# Antibody substitutions at the interface with a carboxymuconolactone decarboxylase-like protein

The target is a carboxymuconolactone decarboxylase-like domain-containing protein from Actinomycetes.

Target sequence: MSDRFPLLRPDSLDPEQRSLYKDITAPPRANGPFRILHDDGTLAGPFNALLHAPAIGNAVQQLGAALRFRGTLQDRTRELAICAVAAALDAEYEWYAHSRVARNVGVTDAELDQVRSGAVPPSATECESAALLLTRELIAEAGVSGRIYAQALEQLGHQGITELTVLVGYYRTLAGLLAVADVAVPAEPSALSSGTTER

Starting antibody Fv, with heavy (HC) and light (LC) chains each numbered sequentially: VH: EVKLVESEGGLVQPGSSMKFSCTASGFIFSYHYMAWVRQVPGKGLEWVANIGSSGGSIDYLDSLKSRFIISRDNAKNILYLQMSSLKSEDTATYYCARVNYLGRLDYWGQGTTLTVSS VL: DIVMTQSQKFMSTSVGDRVSVTCKASQNLGFYVAWYQQKPGQSPKALIYSASTRASGVPDRFTGSGSGTDFTLTINNVQSEDLAYFCQQVLTGQLTFGGGTKLEIK

Predicted structure:
């Protein structure tokens, strides 16, 4: 385990850090399907790194909250796209977190397998398919083809395209923070994927 | 550090069976597709099979699907290849590989050699 | 089945040269191609994915290009090692390889 970014204790935060800490830990994030706090009150995942730069961290936190809680993408569509970004970047912490969120909104283990491989699940809606295909081209950074754009426009509209595009960039940023801080995935991740649930 | 370690190879007679295992460490095994790839001495790479992270979503090279079975044990972090009715043309080095997004094989084991000879 | 053809099995070259390894697909793959390097006696290593994106840690002397059915790996400043290069289609779940191209360093 790396000690690259010391975990900042709640009782040692300056006023700017404390304001950010309160915003990060407020509902609905506080009530999510994975822990954002360790037992001692320090922040889990990428959030501790944000406390080390609270002015920038505040902007990042607000963007994340907007994307997750105030956007127009349907819950399944958003989480499938986030899982696709995590798969493409080999971001195991993001996969851990968002595969759990995805299951809570009805994504199956079979669908997660398909997304992990870069495929569009056969069970995906037209909207979900358009989002996953656009996400694939955004990750590839080789431009967005006219065909994929037209499908995304029909299914997501300009608002959905903008939200999805920003969401892809946001999760690339979080993957970078997790990598630079060498953040470990919480204990017992293997209990969620025994291989018996595909039957 | 990502590591993939195949079990020892061997010399077997035609018609025999053999099972390779691959032990994974340094990453969360149950999050990843896994593959077997083989290489005949002096020849190119031949993809053998894939298996999805949960053990479903299995694909085989068509010519091998009647004789080869890929499987995994996520509790033990082990990938398997069961090979039956072995032929001399199955003589190859067999690689365990981790499959990333869109099929990229980003980490490979050291390889293990199967020799099928009378 | 998608067939990946590397028409040149061997290419003679010298240290410092620029070489291009080609790969042709039997159907349109878009950009869904990966490239691998293998040194003698070693496991393959990923070089390029999505036709043109370098894998982590791969030096910029390796460049991938092409789309559709025709793909090229360009190697600048060839090094003294005897190396093989393979393309792979990744459009489908059957991750088939090209036959490989081996550089013979003079």
């Amino acid at each position: 385990m790396s000690d690259r970014f010391p975990l900042l204790r709640p009782d040692s935060l300056d006023p700017e850090q404390r304001s950010l800490y309160k915003d990060i830990t407020a509902p609905p994030r506080a009530n999510g399907p994975f822990r954002i706090l360790h037992d001692d009150g320090t922040l889990a995942g990428p959030f501790n790194a944000l406390l080390h730069a609270p002015a920038i961290g505040n902007a990042v936190q607000q963007l994340g909250a907007a994307l997750r809680f105030r956007g127009t993408l349907q819950d399944r569509t958003r989480e499938l796209a986030i899982c696709a970004v995590a798969a493409a970047l080999d971001a195991e912490y993001e996969w851990y977190a968002h595969s759990r969120v995805a299951r809570n909104v009805g994504v199956t283990d079979a669908e997660l397998d398909q997304v992990r491989s870069g495929a569009v699940p056969p069970s995906a809606t037209e909207c979900e398919s358009a989002a996953l295909l656009l996400t694939r081209e955004l990750i590839a950074e080789a431009g967005v083809s006219g065909r994929i754009y037209a499908q995304a426009l029909e299914q997501l509209g300009h608002q959905g395209i903008t939200e999805l595009t920003v969401l892809v960039g946001y999760y690339r940023t979080l993957a970078g923070l997790l990598a630079v801080a060498d953040v470990a995935v919480p204990a017992e991740p293997s209990a969620l994927s025994s291989g018996t649930t595909e039957r | 550090e990502v590591k993939l370690v195949e079990s020892e190879g061997g010399l077997v007679q035609p018609g025999s069976s053999m099972k390779f295992s691959c032990t994974a460490s340094g990453f969360i095994f149950s999050y990843h597709y896994m593959a077997w790839v083989r290489q005949v001495p002096g020849k190119g790479l031949e993809w053998v099979a894939n298996i999805g992270s949960s053990g479903g979503s299995i694909d085989y090279l068509d010519s091998l699907k009647s004789r080869f079975i890929i499987s995994r044990d996520n509790a033990k972090n082990i990938l398997y290849l069961q090979m039956s009715s072995l032929k001399s043309e199955d003589t190859a080095t067999y690689y365990c590989a981790r499959v990333n997004y869109l099929g990229r094989l980003d980490y490979w084991g050291q390889g293990t050699t199967l020799t099928v000879s009378s | 089945d998608i067939v990946m053809t590397q028409s040149q099995k061997f290419m003679s070259t010298s240290v410092g040269d620029r070489v291009s390894v080609t790969c042709k697909a039997s159907q349109n793959l878009g950009f869904y191609v990966a490239w691998y390097q293998q040194k003698p006696g070693q496991s393959p290593k990923a070089l390029i994915y999505s036709a043109s994106t370098r894998a982590s840690g791969v030096p910029d002397r390796f460049t991938g290009s092409g789309s559709g059915t025709d793909f090229t790996l360009t190697i600048n400043n060839v090094q003294s090692e005897d190396l093989a290069y393979f393309c792979q289609q990744v459009l489908t779940g059957q991750l088939t390889f090209g036959g490989g191209t081996k550089l013979e360093i003079k």

Every structure and every effect on binding described here comes from prediction, and none has been measured.

## HC His32Tyr/Asn100Gly

In the starting design, HC His32 in CDR-H1 hydrogen-bonds to target Glu92 and Arg116, while HC Asn100 in CDR-H3 grazes target Ala87. With tyrosine and glycine in their places, the modelled interaction gets stronger, and this variant becomes the reference.

HC Tyr32 keeps a hydrogen bond to Glu92 and packs against both Glu92 and Arg116, whereas HC Gly100 only brushes target Ser117. A larger ring with a polar tip plausibly suits these long, charged side chains, although the gain cannot be assigned to either substitution alone.

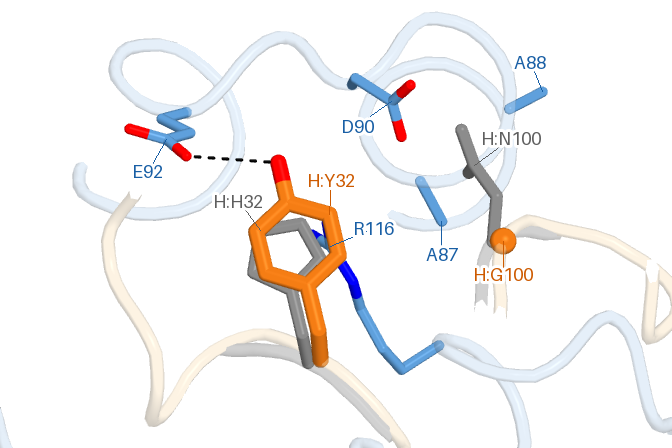
HC His32Tyr/Asn100Gly near target Ala87, Glu92 and Arg116, with old side chains in gray, new ones in orange and target residues in blue. The close-ups each come from a single predicted structure, whose polar contacts are dashed; the text goes by what most predictions agree on, which may be fewer bonds.

## HC Gly52Thr/Leu102Thr

HC Gly52 in CDR-H2 lies at the edge of target Asp113. HC Leu102 in CDR-H3 forms a main-chain hydrogen bond with target Ser117 and rests on Gly118. Predicted binding is far weaker with threonine at both positions.

The variant has no reliable pose. Position 52 may lack room for a side chain, or branching close to the backbone at 102 may disturb the pairing with Ser117.

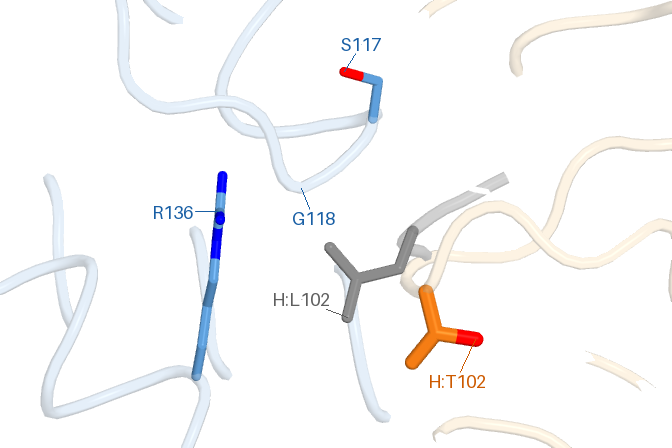
HC Leu102Thr, overlaid on the reference pose, with target Ser117, Gly118 and Arg136.

## HC Phe27Asp/Ile28Phe

In CDR-H1, HC Phe27 makes marginal contact with target Glu92. HC Ile28 bonds to Glu92 through its backbone and packs on Glu92 and Val185. The variant ranks far below the reference.

HC Phe28 retains the packing but loses the hydrogen bond, and HC Asp27 makes no stable contact. Phenylalanine at 27 commonly supports the fold of this loop, so an acid there may both unsettle it and repel Glu92.

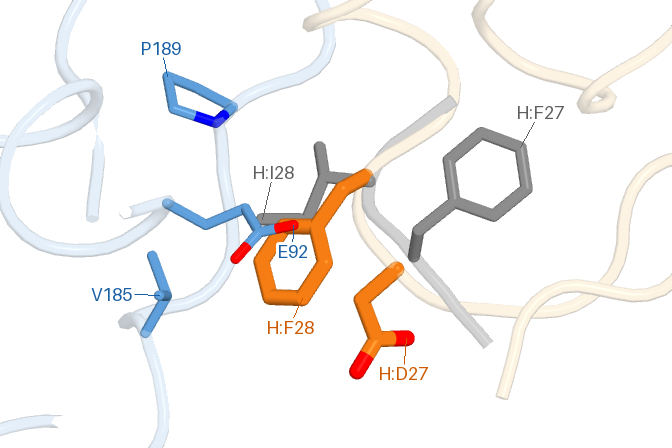
HC Phe27Asp/Ile28Phe with target Glu92, Val185 and Pro189.

## HC Ile28Thr/Gly55Asn

Here HC Ile28, which lies against target Glu92 and Val185, becomes threonine, and HC Gly55, a CDR-H2 residue without steady target contact, becomes asparagine. The modelled interface deteriorates sharply.

No dependable pose emerges. Threonine offers Val185 less nonpolar surface, and losing glycine could strain the CDR-H2 turn, but both explanations are conjecture.

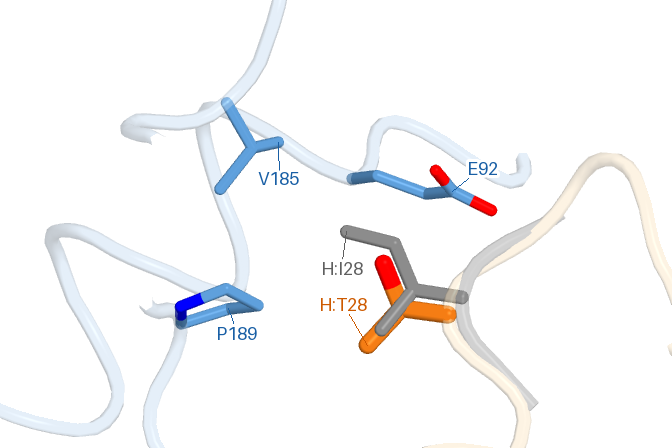
HC Ile28Thr, superimposed on the reference pose, beside target Glu92, Val185 and Pro189.

## HC Tyr33Thr/Arg98His

HC Tyr33 in CDR-H1 hydrogen-bonds to the backbone of target Asp113 and packs on Asp113 and Ser117. HC Arg98, at the base of CDR-H3, forms a salt bridge with target Asp90. This variant underperforms in silico by a wide margin.

HC Thr33 only skims its former partners, and HC His98 has no steady contact. Histidine is shorter than arginine and mostly uncharged, so it is probably a poor partner for Asp90.

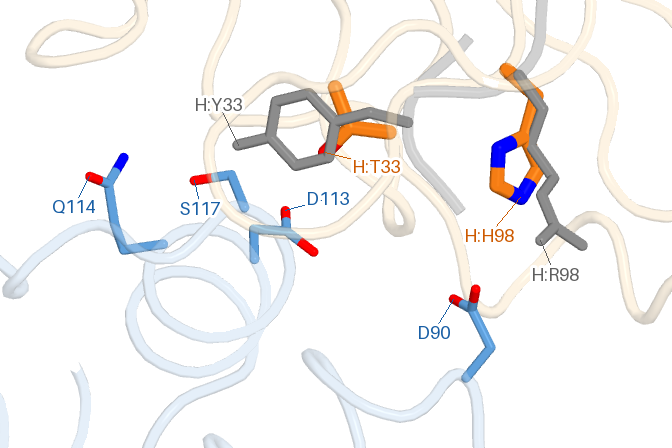
HC Tyr33Thr/Arg98His with target Asp90, Asp113 and Ser117.

## HC Tyr33Trp/Ser54Tyr

Both positions face target Asp113: HC Tyr33 bonds to its backbone, and HC Ser54 in CDR-H2 bonds to it through the serine's own main chain. With larger aromatics at both, the modelled interaction gets much weaker.

The prediction settles on no clear pose. The added bulk may crowd the close approach of these loops to Asp113.

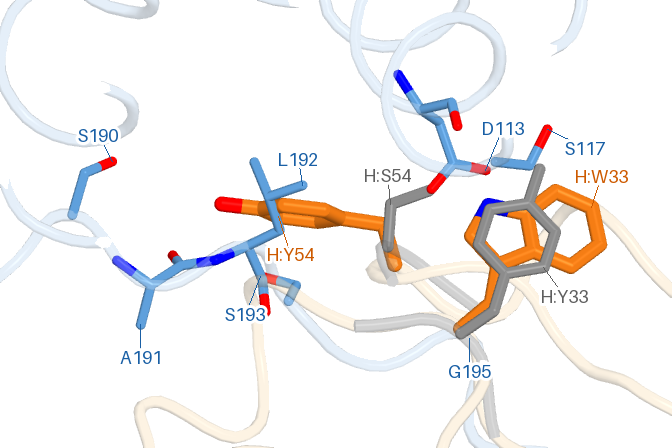
HC Tyr33Trp/Ser54Tyr, placed on the reference pose, with target Asp113, Ser117 and residues including Ser190 and Leu192.

## HC Leu102Ile/Arg104Thr

Within CDR-H3, HC Leu102 pairs with the main chain of target Ser117, and HC Arg104 hydrogen-bonds to the backbone of target Ala88. The variant ranks much lower.

Its placement on the target is uncertain. Isoleucine shares the early branching of the threonine tried at 102, which may suit this backbone pairing poorly. Threonine at 104 is also likely too short to reach Ala88.

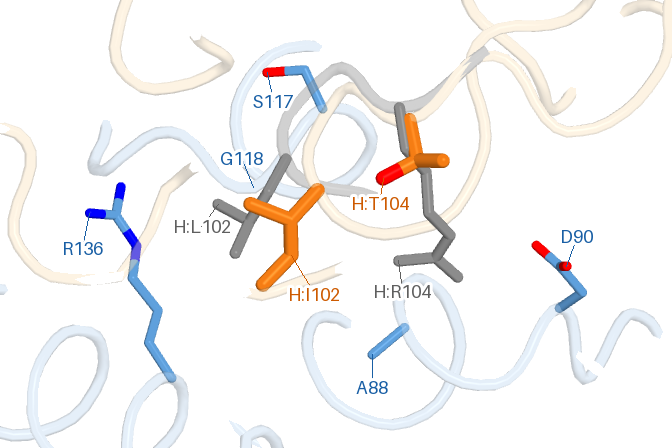
HC Leu102Ile/Arg104Thr, overlaid on the reference pose, near target Ala88, Ser117 and Gly118.

## HC Ile28Thr/Tyr33Ser

Small hydroxyl residues replace HC Ile28, which covers target Glu92 and Val185, and HC Tyr33, which covers target Asp113 and Ser117. Predicted binding is much weaker.

HC Thr28 hydrogen-bonds to Glu92 but gives up the packing, and HC Ser33 hardly reaches Asp113. HC Tyr31 also loses its backbone bond to target Arg116. New bonds from HC Tyr32 to target Asp90 and from HC Gly103 to Ser117 apparently cannot offset these losses.

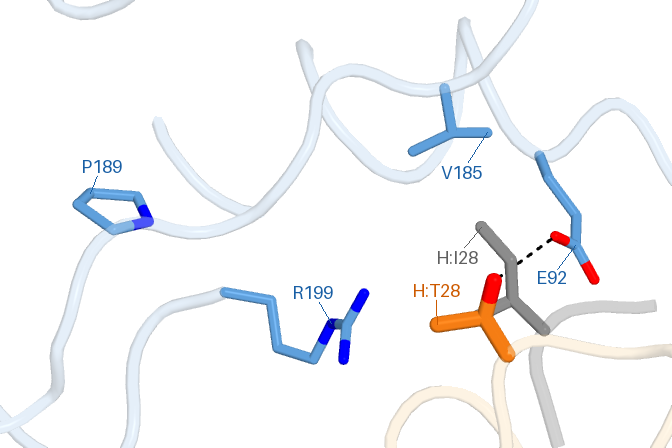
HC Ile28Thr with target Glu92, Val185 and Pro189.

## HC Tyr101Ile/LC Tyr32Asp

HC Tyr101 in CDR-H3 lies across target Ala87, Ala88 and Gly118, and LC Tyr32 in CDR-L1 hydrogen-bonds to target Arg136. Substituting both makes the modelled interface far worse.

No pose is predicted with confidence. Small target residues leave a shallow surface that a flat ring probably covers better than isoleucine does. Aspartate might attract Arg136, but it is much shorter than tyrosine and could be repelled by the adjacent target Glu137.

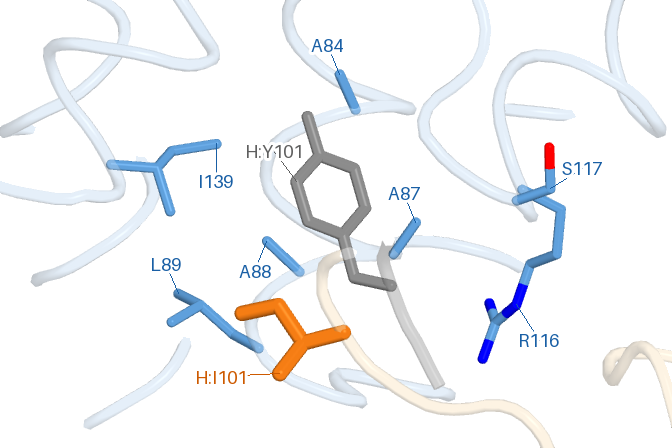
HC Tyr101Ile, set on the reference pose, among target Ala84, Ala87, Ala88 and Ile139.

## HC Tyr33Asn/Gly103Phe

Asparagine replaces HC Tyr33, which bonds to the backbone of target Asp113 and packs on Asp113 and Ser117. Phenylalanine replaces HC Gly103, a CDR-H3 residue in faint contact with Ser117. The variant outperforms the reference in silico and takes its place.

HC Asn33 preserves the bond to the Asp113 backbone, which threonine and serine did not, and packs on target Arg116. HC Phe103 forms a main-chain bond with Ser117 and packs on Ser117 and target Ala119. HC Ser54 and Ser57 also settle against target Asp109 and Asp113, respectively. The substitutions may be complementary, with the new ring covering Ser117 as the old one leaves it.

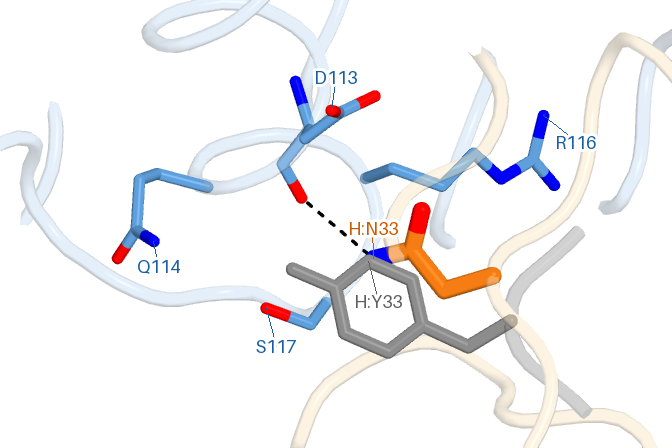
HC Tyr33Asn with target Asp113, Arg116 and Ser117.

## HC Gly52Lys/LC Ser50His

HC Gly52 lightly contacts target Asp113, while LC Ser50 in CDR-L2 has no consistent target partner. With lysine and histidine here, the modelled interaction gets far weaker.

The variant lacks a trustworthy pose. Although lysine complements Asp113 in charge, the result fits a shortage of space at 52. A contribution from the histidine cannot be excluded.

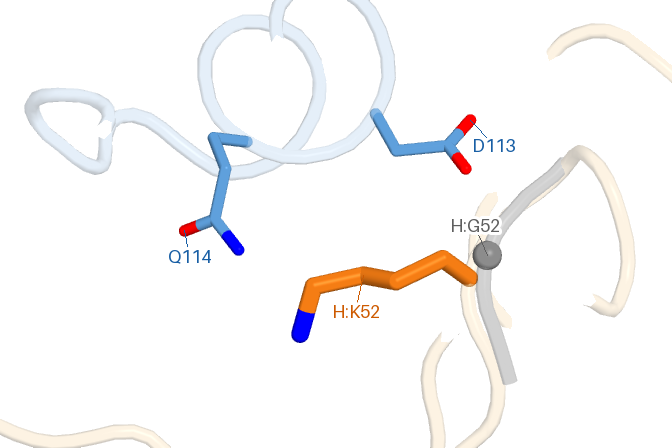
HC Gly52Lys beside target Asp113 and Gln114.

## HC Tyr32Val/Phe103Val

Valine replaces HC Tyr32, which engages target Glu92 and Arg116, and HC Phe103, which rests on target Ser117 and Ala119. The variant falls well down the ranking.

HC Val32 loses Glu92 and scarcely reaches Arg116, and HC Asn33 no longer packs on that arginine. HC Val103 keeps its contacts with Ser117 but not Ala119. Valine seems too short to span what the rings covered.

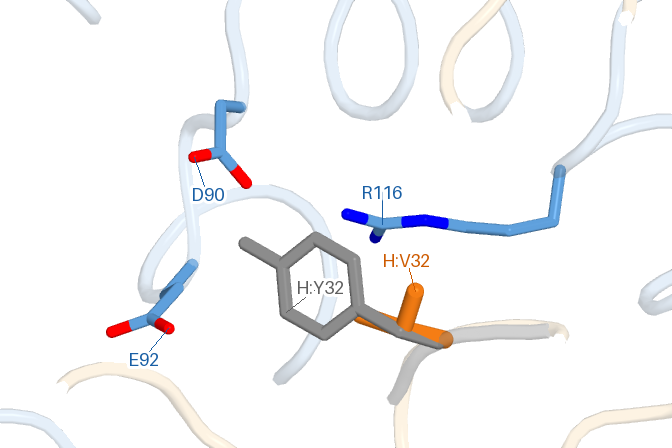
HC Tyr32Val with target Asp90, Glu92 and Arg116.

## HC Tyr32Phe/LC Ser50Thr

This variant removes the hydroxyl with which HC Tyr32 bonds to target Glu92 and adds a methyl group to LC Ser50, which has no steady contact. Predicted binding is weaker.

HC Phe32 still packs on target Arg116 but no longer engages Glu92, suggesting that the hydroxyl matters. LC Thr50 stays clear of the target, yet LC Tyr32 loses its bond to target Arg136, so the light chain may share in the decline.

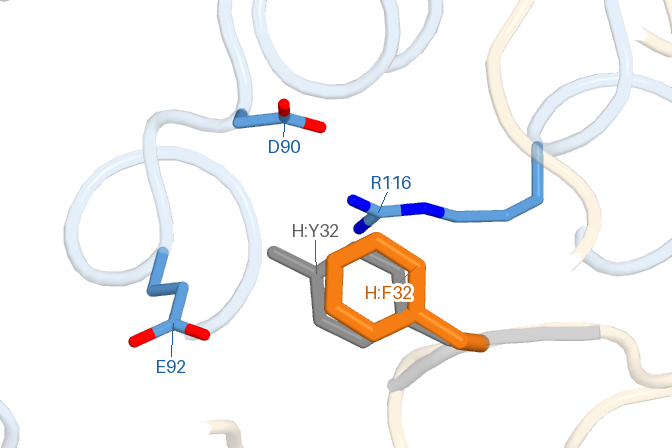
HC Tyr32Phe near target Asp90, Glu92 and Arg116.

## HC Tyr101Met/Phe103Gln

HC Tyr101 now packs on target Ala84, Ala87, Ala88, Gly118, Arg136 and Ile139, while HC Phe103 covers target Ser117 and Ala119. The modelled interface deteriorates greatly when methionine and glutamine replace them.

No convincing pose remains. Flexible chains probably cannot reproduce the broad, rigid faces that these rings present to a largely nonpolar patch.

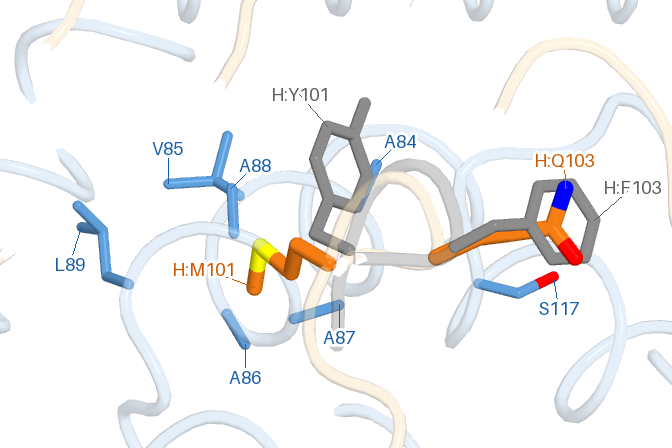
HC Tyr101Met/Phe103Gln, overlaid on the reference pose, with target Ala84, Ala87, Ala88 and Ser117.

## HC Gly52Ser/Gly56Ala

HC Gly52 and Gly56 in CDR-H2 each graze target Asp113. Given these small side chains, the design underperforms severely in silico.

HC Ser52 bonds to and packs on Asp113, while HC Ala56 remains peripheral. HC Ser54 gains a backbone bond to Asp113 but leaves target Asp109, HC Ser53 loses its backbone bond to Asp113, and HC Asn33 comes away from target Arg116. Even serine at 52 may therefore displace its neighbours, at a cost greater than its own contribution.

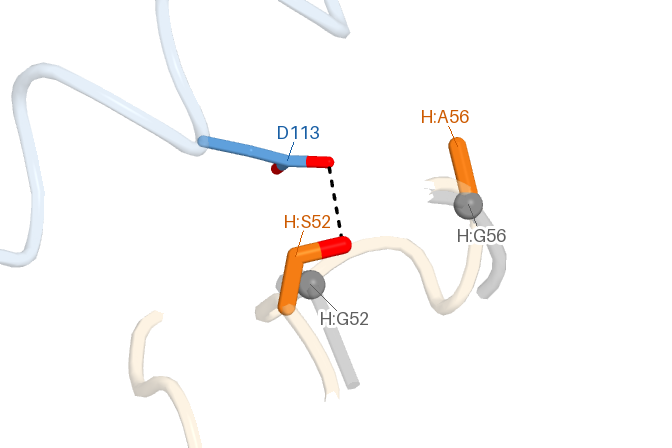
HC Gly52Ser/Gly56Ala around target Asp113.

## HC Ser53Gly/Gly56Ala

HC Ser53 bonds to target Asp113 through both its backbone and its hydroxyl, and HC Gly56 is barely within reach of the same residue. This variant ranks higher and becomes the reference.

HC Gly53 keeps the backbone bond. HC Ala56 packs on target Asp109 and Ala110 and, like HC Ser54 and Ser57, gains a backbone bond to Asp113. The Ser57 hydroxyl shifts from Asp113 to the Ala110 backbone, while LC Tyr32 loses its bond to target Arg136. Glycine at 53 may let the loop wrap its main chain around the carboxylate. Since alanine at 56 appears in both this variant and the preceding one, their difference points to positions 52 and 53.

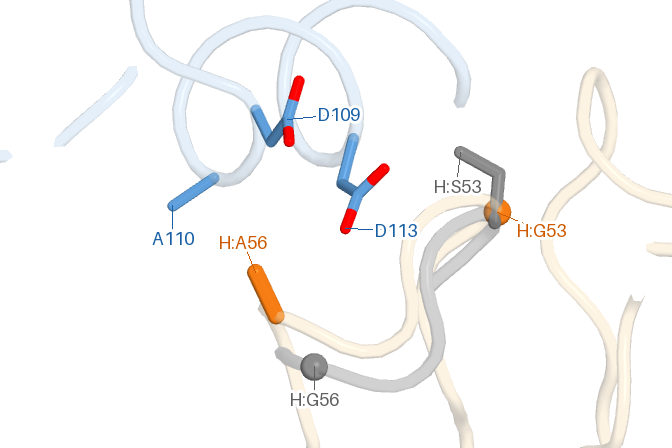
HC Ser53Gly/Gly56Ala with target Asp109, Ala110 and Asp113.

## HC Ile28Trp/Tyr32Trp

Tryptophan replaces HC Ile28, which packs on target Glu92 and Val185, and HC Tyr32, which packs on Glu92 and target Arg116. Each of the old residues also hydrogen-bonds to Glu92. The modelled interaction gets weaker.

HC Trp28 extends to target Trp95 and Tyr96 but loses its backbone bond. HC Trp32 keeps a bond to Glu92 and packs on Arg116 and target Asp90. HC Tyr31 gains contact with Arg116, and LC Tyr32 regains Arg136. However, Tyr31 leaves Tyr96, HC Ser57 loses its bond to target Ala110, and the salt bridge from HC Arg98 to Asp90 breaks. The large rings seem to gain surface at the expense of established contacts.

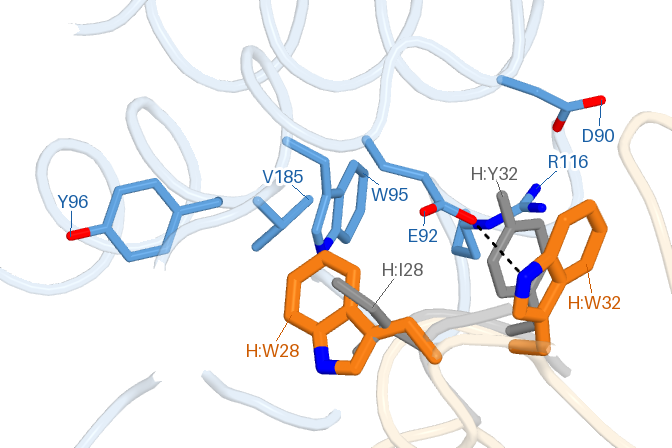
HC Ile28Trp/Tyr32Trp with target Asp90, Glu92, Trp95, Tyr96, Arg116 and Val185.

## The resulting design and the target's preferences

The best design carries HC His32Tyr/Tyr33Asn/Ser53Gly/Gly56Ala/Asn100Gly/Gly103Phe with an unchanged light chain. Its interface is confidently modelled, and its predicted binding is far stronger than that of the starting antibody.

Sequence of this design: VH: EVKLVESEGGLVQPGSSMKFSCTASGFIFSYYNMAWVRQVPGKGLEWVANIGGSGASIDYLDSLKSRFIISRDNAKNILYLQMSSLKSEDTATYYCARVGYLFRLDYWGQGTTLTVSS VL: DIVMTQSQKFMSTSVGDRVSVTCKASQNLGFYVAWYQQKPGQSPKALIYSASTRASGVPDRFTGSGSGTDFTLTINNVQSEDLAYFCQQVLTGQLTFGGGTKLEIK

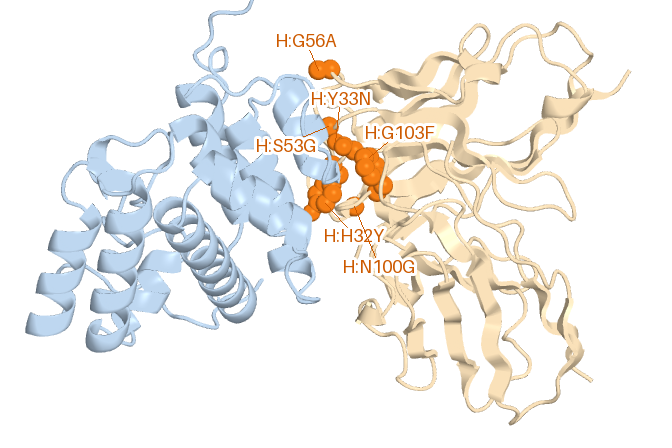
The complete complex, with the target in pale blue, the antibody in pale orange and side chains that differ from the start as orange spheres.

The predictions favor an interface carried mainly by the heavy chain, although the pairing of substitutions makes each positional preference an inference. Around target Glu92, they favor a medium-sized nonpolar residue, HC Ile28, reaching Val185, and a ring with a hydrogen-bond donor, HC Tyr32, bridging to Arg116. HC Tyr31 covers target Trp95 and Tyr96, and the long, positive HC Arg98 pairs with Asp90.

Target Asp113 is best served by a compact CDR-H2 that offers backbone hydrogen bonds, with glycine at HC 52 and 53, alanine at 56 and serine at 54 and 57, supported by the amide of HC Asn33. In CDR-H3, the predictions favor a broad aromatic at HC 101 over target Ala84, Ala87, Ala88 and Ile139, leucine at 102 and phenylalanine at 103, the latter pair bonding to the main chain of target Ser117. LC Phe31 adds packing on target Glu137 and Ala140.

The predictions disfavor side chains at HC 52, early branching at 102, small hydroxyl residues at 33, removal of the rings at 32, 101 and 103, and bulk in CDR-H1 that gains new contacts by displacing existing hydrogen bonds and the salt bridge.